The target was a histidine phosphatase family protein.

Target sequence: MGEIILVRHGQANSGAQDEESYDKLSDLGHQQAKWLGAYFAKRENSFDRVISGNLRRHRETAAGLGYADPGIDPRLNEMDYFNLGRALEEVHGVPFPGPDEFADHVPQVMEAWHRAEIMGVETFQSFEDRVIGVLQEAAAPGVRVLCVTSGGVIGMIIRHLLALDPTRMAHILLPIMNTSVHRVHVTPRGPILAGYNAIPHLDHADRAHAVTHY

Starting minibinder sequence: MERIPVPGKIEVGKESGIKITLLILMILEGGKYYLIIKGKITDKNGKEKKFVNYLRYDPENKKKTENKIVKLLKDVTRLQFKIDVEVKLELL

In silico complex, binder last:
């Protein structure tokens, strides 16, 4: 049975106000990736393929896991949420969110983007097509693929697997933790979600401070 | 923040029956230029689609931005109207 393992990148520069400034791991993000790398080395068989998005936070996470030279696939890159949020503010007057407002903001972005009222750097359909393209390409019997990516990409994959609407896609992606592990089993009847948002490498009393998300 | 209109020319292939209008405003935020793009696409039957977009803009490389906007317009037109259009855009 084949398997696709999706890892959200480590904690990035969370205070940034644009995508370029956001795109680097914090010190904690690097530590999270190292802990996950140690966990994989102890508990997992080797992966047949390791691929990473092209963003700096993706590549730095892969390196922390122990893969300094992963395959690079830009289809694993995150949506540009900053541009989408600014477009939503312009079209509907919804203010760009602070941390406490994010849970209410993301569904509005996903719905407006899905309706093509906003586009950011790509349409919702273009984002969906590229993400599902990676899923279909990586889904092979007897092959274990590790993908280092972001919460939006993982959320889109889960949306596809579970036929979620854009609001429910937003709900599934919001709690995705940095360096969380998500598993897809490749079956003869298609890919099945088998694991979601696991953080075994952080499930320790002295690592509670390292459990981070949006 | 001051919004500065960016004049331009847009040409859409007449055989498509598609009309596209754009209002493009430039802003400076955090030392970086962005475009706010307010658009409307209309087919021969009067069906229309309005959208707003926000893009990073480099005034020293207008072609890159023009190409991005053209691609987005073609994508939205294909998705919303099922029509492949030829689009040319020049930012002045």
């Amino acid at each position: 049975m084949g398997e696709i393992i999706l890892v959200r990148h480590g904690q990035a520069n969370s205070g940034a106000q644009d995508e370029e400034s956001y795109d680097k791991l914090s010190d904690l993000g690097h530590q999270q990736a190292k802990w996950l790398g140690a966990y994989f080395a102890k508990r997992e068989n080797s992966f047949d393929r390791v691929i990473s998005g092209n963003l700096r936070r993706h590549r730095e996470t892969a390196a922390g896991l122990g893969y300094a030279d992963p395959g690079i696939d830009p289809r694993l890159n995150e949506m540009d949420y900053f541009n989408l949020g600014r477009a939503l503010e312009e079209v509907h007057g919804v203010p760009f969110p602070g941390p406490d407002e994010f849970a209410d903001h993301v569904p509005q972005v996903m719905e407006a983007w899905h309706r093509a009222e906003i586009m950011g750097v790509e349409t919702f359909q273009s984002f969906e097509d590229r993400v599902i393209g990676v899923l279909q390409e990586a889904a092979a019997p007897g092959v274990r693929v590790l993908c280092v990516t972001s919460g939006g990409v993982i959320g889109m994959i889960i949306r596809h697997l579970l036929a979620l609407d854009p609001t429910r896609m937003a709900h599934i992606l919001l709690p995705i933790m940095n360096t969380s592990v998500h598993r897809v089993h490749v079956t003869p009847r298609g890919p099945i979600l088998a694991g979601y948002n696991a953080i075994p490498h952080l499930d320790h009393a002295d690592r509670a401070h390292a459990v981070t998300h949006y | 923040m001051e919004r500065i209109p960016v004049p331009g020319k847009i040409e859409v292939g007449k055989e498509s029956g598609i009309k596209i209008t754009l209002l493009i405003l430039m802003i400076l935020e955090g030392g970086k230029y962005y475009l706010i793009i307010k658009g409307k696409i209309t087919d021969k039957n009067g069906k229309e689609k309005k959208f707003v977009n926000y893009l990073r803009y480099d005034p020293e490389n207008k072609k890159k931005t023009e190409n991005k906007i053209v691609k987005l317009l073609k994508d939205v037109t294909r998705l919303q109207f099922k029509i492949d259009v030829e689009v040319k855009l020049e930012l002045l």

All structures and binding effects were predicted by computation, and none was measured in an experiment.

The first candidate, Tyr54→Asn in strand 4 of the binder, scored far below the starting design. The tyrosine had rested against Asn83, Arg86 and Ala87 on a target helix. With asparagine, the binder could not be placed reliably on the target, which suggested that a short polar side chain could not substitute for the broad ring.

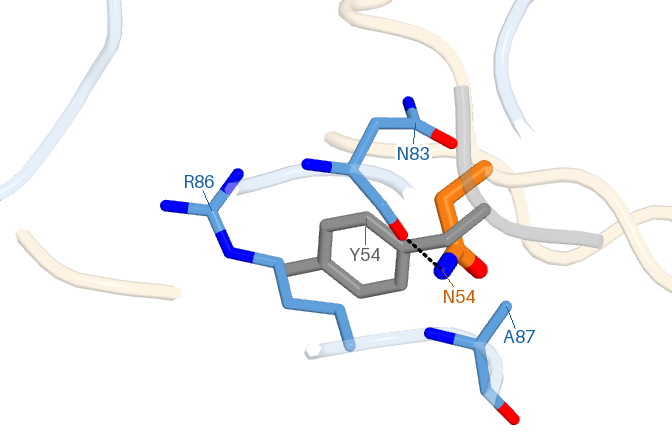
Tyr54→Asn is shown with the old side chain in gray, the new one in orange, and target residues Asn83, Arg86 and Ala87 in blue. Throughout, dashed lines are the polar contacts of just the one model drawn; the description keeps to bonds found in a majority of the models.

Arg56→Asp, in the same strand, was predicted to strengthen binding and became the running best. Arginine had formed a salt bridge with target Glu20, whereas aspartate only grazed target Asn83. These contacts did not explain the gain, but the salt bridge was evidently dispensable.

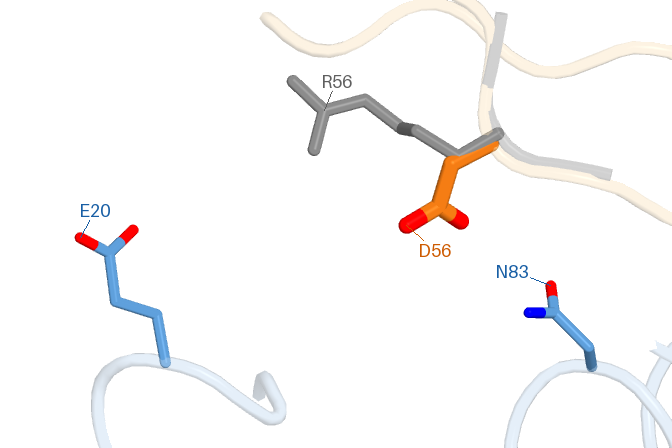
Arg56→Asp is shown with target Glu20 and Asn83.

With Ile69→Leu in binder helix 1, predicted binding was essentially unchanged, and isoleucine was kept. Neither side chain made a lasting contact with the target, consistent with a neutral exchange of similar hydrophobic residues.

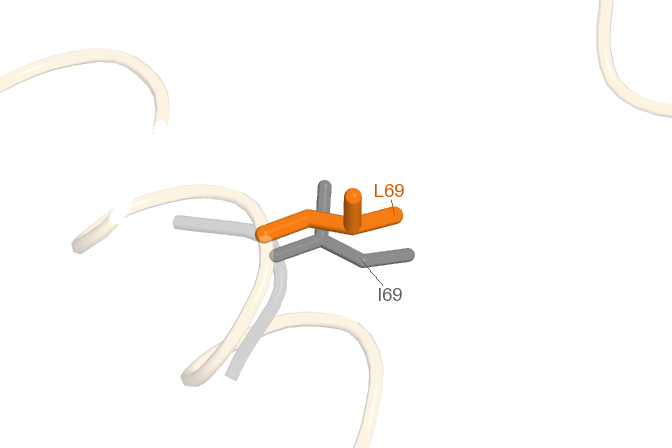
Ile69→Leu is shown with no target residue close enough to draw.

Val52→Tyr in strand 4 was predicted to weaken binding greatly and was dropped. Valine had sat against target Glu90 and Val91 while its backbone hydrogen-bonded to that of target Glu117. The tyrosine candidate had no dependable binding arrangement, probably because the ring was too large for the space between the binder strand and the target helix.

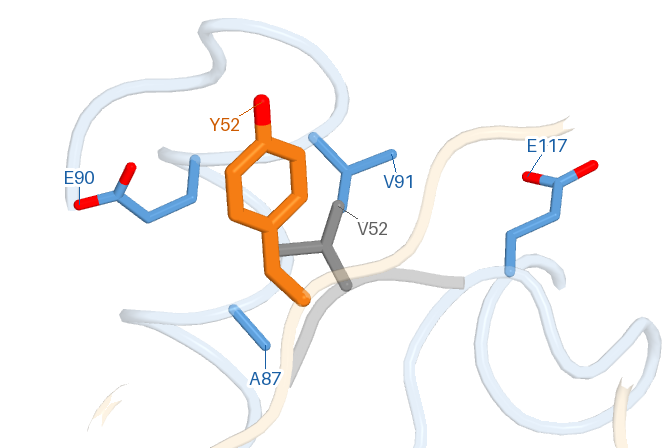
Val52→Tyr is shown with target Ala87, Glu90, Val91 and Glu117.

A candidate combining Lys50→Pro and Val52→Ala, both in strand 4, scored level with the running best and was not adopted. Alanine preserved the contacts with target Glu90 and Val91 and the backbone bond to Glu117. Lysine had only brushed target Ala116 and Glu117, whereas proline lay against Val91. Elsewhere, binder Leu79 gained contact with target Ala116, Met119 and Thr123, but binder Lys49 lost its hold on target Arg115 and Ala116, and binder Phe51 parted from target Met119. Position 52 seemed to accept a smaller side chain, although opposing effects of the two replacements could have cancelled.

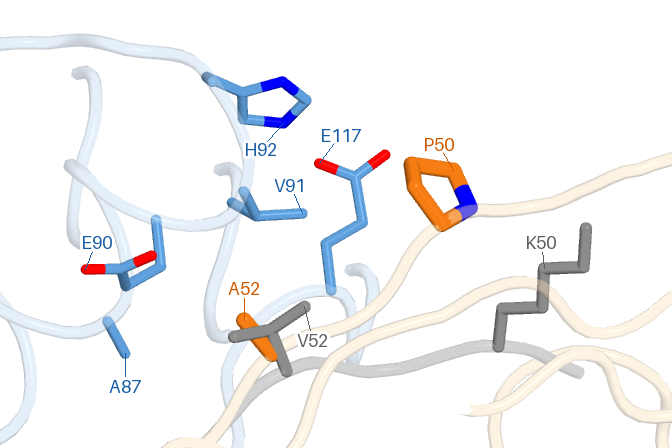
Lys50→Pro and Val52→Ala are shown with target Ala87, Glu90, Val91, His92 and Glu117.

Predicted binding was sharply reduced by Ile36→Ser in strand 3, so the running best stood. Isoleucine had lain against target Glu90, and with serine no well-defined complex emerged. Glutamate has a nonpolar stem beneath its charged tip, and the small, polar serine may have failed to cover it or to support the neighbouring binder side chains.

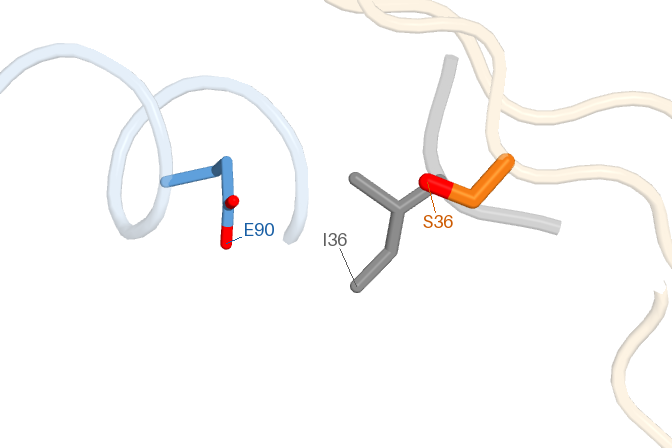
Ile36→Ser is shown beside target Glu90.

Ile36→Phe scored far below the running best and was set aside. The ring still reached target Glu90, but that glutamate lost its salt bridge with binder Lys38 and its contact with binder Val52. Taken with the serine result, this suggested that position 36 needed a hydrophobic side chain of moderate size, able to meet the glutamate without displacing its other partners.

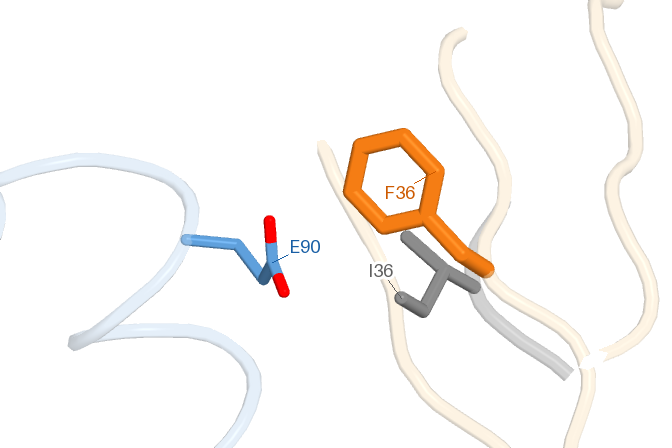
Ile36→Phe is shown beside target Glu90.

The strand 4 replacement Phe51→Arg greatly reduced predicted binding and was not retained. Phenylalanine had covered Glu117 and Met119 in a target loop, while the arginine candidate could not be positioned with any certainty. Aromatic rings pair well with methionine, and a flexible, charged side chain was probably a poor substitute, even with a glutamate nearby.

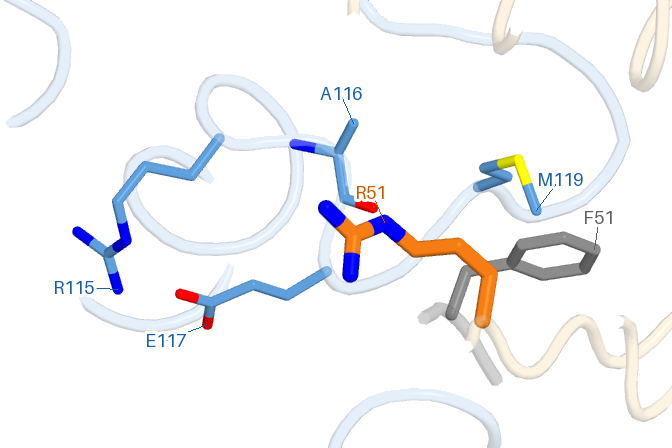
Phe51→Arg is shown with target Arg115, Ala116, Glu117 and Met119.

Leu72→Trp in helix 1 was predicted to weaken binding substantially, and leucine stayed. It had touched target Met119 and Glu122, of which tryptophan kept only Met119. Binder Val52 gained a backbone hydrogen bond to that methionine, but binder Phe51 lost contact with it, and binder Lys49 separated from target Ala116. The bulky indole appeared to disturb how the target loop fitted between the binder's helix and strand.

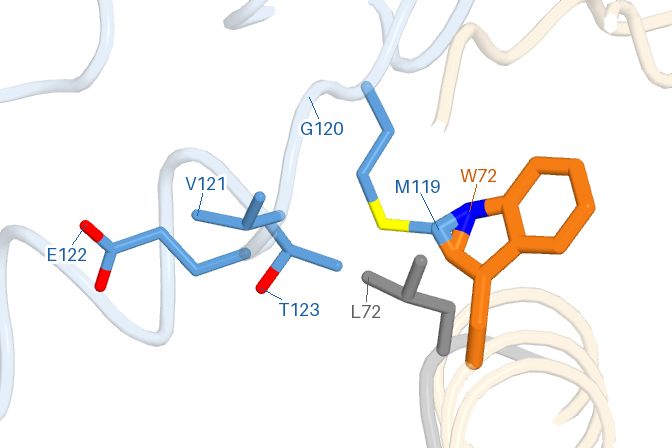
Leu72→Trp is shown with the target loop from Met119 to Thr123.

Together, Lys38→Tyr in strand 3 and Val52→Lys in strand 4 scored far below the running best, and neither was kept. The binder sat differently on the target. Tyr38 had no stable contact in place of the salt bridge to target Glu90, and Lys52 traded valine's contacts with target Glu90, Val91 and Glu117 for a backbone hydrogen bond to Val121. Either the lost charge pair or the long, charged side chain in a snug site could have been responsible.

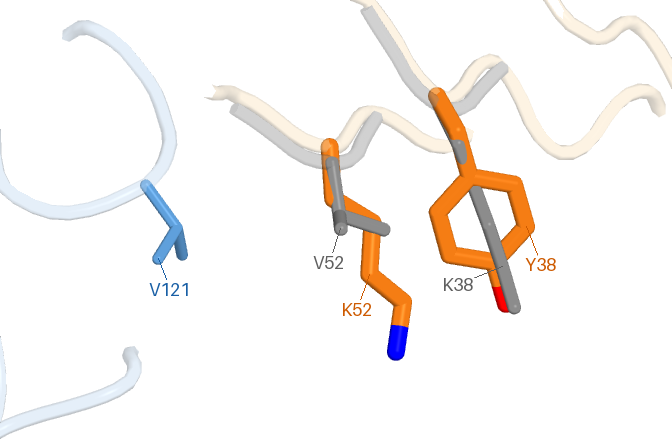
Lys38→Tyr and Val52→Lys are shown with target Val121, with the old binder superimposed on the new pose.

Asp75→Glu in helix 1 left predicted binding about the same and was not carried forward. Aspartate had scarcely reached target Thr123 and Ser126, whereas the longer glutamate leaned on Thr123 and hydrogen-bonded to it. The new bond may have done little more than repay the cost of displacing water and ordering a flexible side chain.

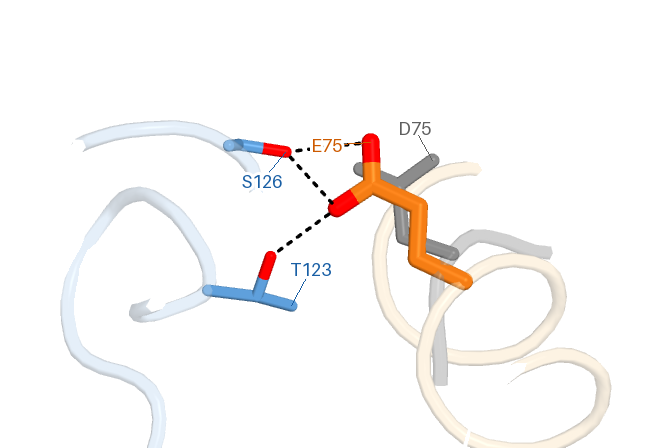
Asp75→Glu is shown with target Thr123 and Ser126.

The candidate with Lys50→Met in strand 4 scored on a par with the running best, which remained in place. Lysine had made glancing contact with target Ala116 and Glu117, and methionine only skimmed Ala116. This side chain seemed too peripheral for its charge to matter much.

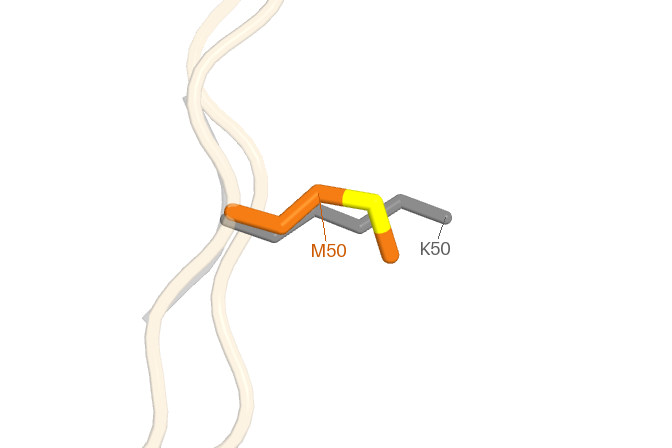
Lys50→Met is shown with no target residue near enough to include.

Tyr54→Phe and Leu55→Val, adjacent in strand 4, were jointly predicted to weaken binding by a wide margin and were discarded. Phenylalanine preserved the ring's contacts with target Asn83, Arg86 and Ala87. Valine lost leucine's contact with target Val121 and only brushed Asn83 and Gly120. The shorter reach at position 55 was a plausible cause, but its effect could not be separated from the loss of the tyrosine hydroxyl.

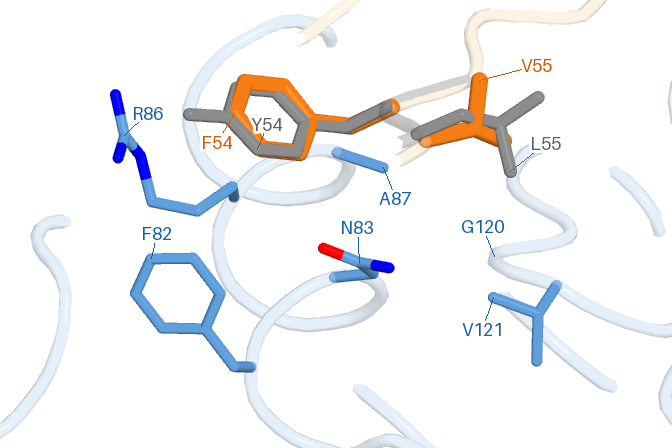
Tyr54→Phe and Leu55→Val are shown with target Phe82, Asn83, Arg86, Ala87, Gly120 and Val121.

With Leu55→Trp, predicted binding was severely reduced, and leucine was retained. Tryptophan hydrogen-bonded to the backbone of target Gly120 in place of the hydrophobic contact with Val121. Binder Val52 gained a backbone bond to target Met119, but binder Asn53 no longer rested on target Gly120, nor binder Leu72 on target Glu122. The added hydrogen bonds apparently did not make up for poorer packing along the loop, and neither the smaller nor the larger residue tried here reproduced leucine's fit.

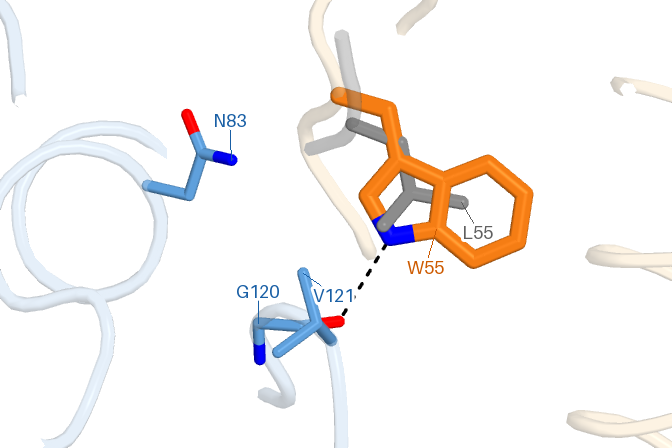
Leu55→Trp is shown with target Asn83, Gly120 and Val121.

Asn53→Met in strand 4 improved predicted binding and joined Asp56 in the running best. Asparagine had lain against target Met119 and Gly120 and hydrogen-bonded to their backbone, while methionine kept only the packing against Met119. On either side of it, however, binder Val52 and Tyr54 gained backbone-to-backbone hydrogen bonds with target Met119, and the valine also reached target Ala87. Removing the polar side chain may have freed the target loop to pair directly with the binder strand, as at the edge of a β-sheet.

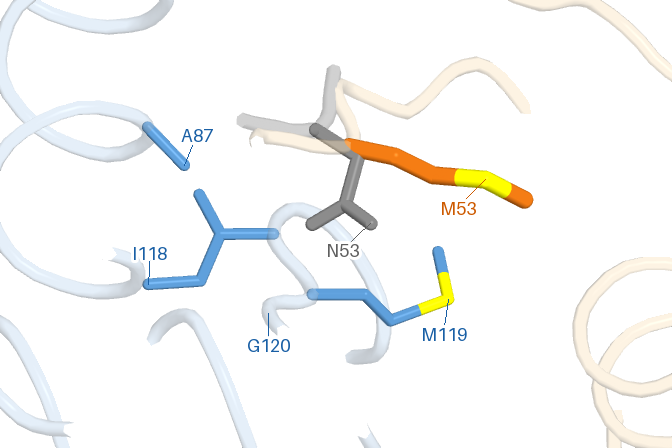
Asn53→Met is shown with target Ala87, Ile118, Met119 and Gly120.

The helix 1 pair Lys68→Ile and Leu79→Glu scored above the running best, and both were carried forward. Lysine had hardly met target Val121, whereas isoleucine settled against it, as binder Leu72 now did too. Glutamate maintained leucine's contacts with target Thr123 and Gln125 and added a hydrogen bond to Thr123. Better hydrophobic cover for the valine and a polar partner for the threonine were both reasonable explanations, but neither replacement was tested alone.

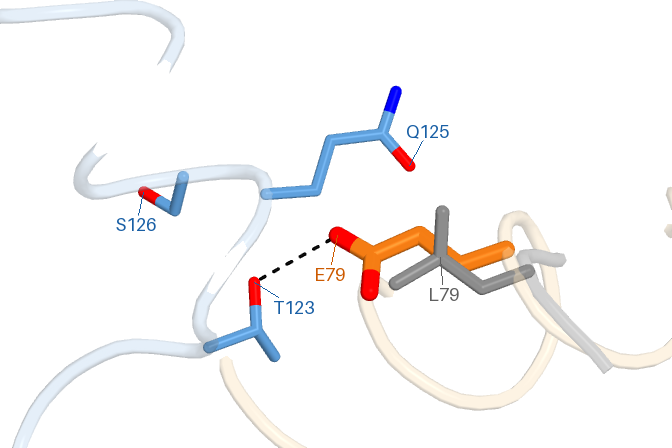
Leu79→Glu is shown with target Thr123, Gln125 and Ser126.

Ile4→Glu, in a loop near the binder's amino terminus, made no appreciable difference to predicted binding and was left out. Neither residue engaged the target consistently, which probably explained why so different a side chain was tolerated.

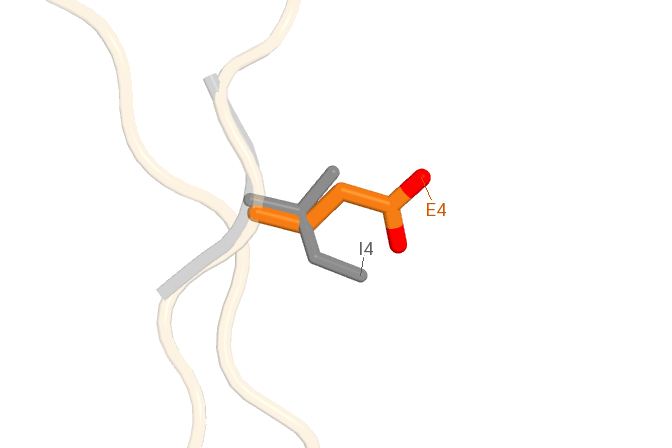
Ile4→Glu is shown with no target residue within drawing range.

The best design overall carried Asn53→Met, Arg56→Asp, Lys68→Ile and Leu79→Glu. It scored far above the starting design, and its interface was predicted with confidence.

Final minibinder sequence: MERIPVPGKIEVGKESGIKITLLILMILEGGKYYLIIKGKITDKNGKEKKFVMYLDYDPENKKKTENIIVKLLKDVTREQFKIDVEVKLELL

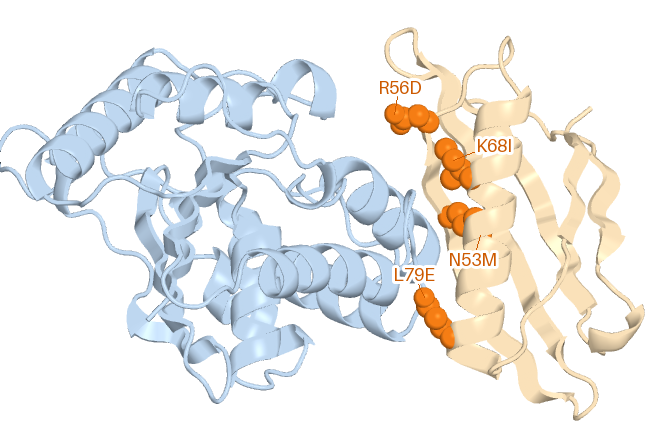
The whole final complex is shown with the target in pale blue, the binder in pale orange, and side chains that differ from the start as orange spheres.

The predictions favored a binder whose strand 4 paired with the target backbone at Glu117 and Met119 while hydrophobic side chains enclosed that loop. Binder Phe51, Met53, Leu72 and Val76 surrounded target Met119, and binder Leu55, Ile68 and Leu72 covered target Val121. The preferred residues were an aromatic ring at 51, methionine over asparagine at 53, and leucine at 55 and 72. Ile68 was favored as a pair with Glu79, which hydrogen-bonded to target Thr123.

Along the target helix, the predictions favored tyrosine at binder position 54, a compact side chain at 52 and a medium-sized aliphatic one at 36. The best design also kept binder Arg3 and Lys38 paired with target Glu90. Aspartate was preferred to arginine at 56, where it ultimately hydrogen-bonded to target Asn83 despite the like charge of target Asp80 nearby. The replacements tried at binder positions 4, 50, 69 and 75 mattered little. The changes to avoid, by these predictions, were small polar residues at 36 or 54, arginine at 51, and bulky rings at 36, 52, 55 or 72, even when they brought extra hydrogen bonds.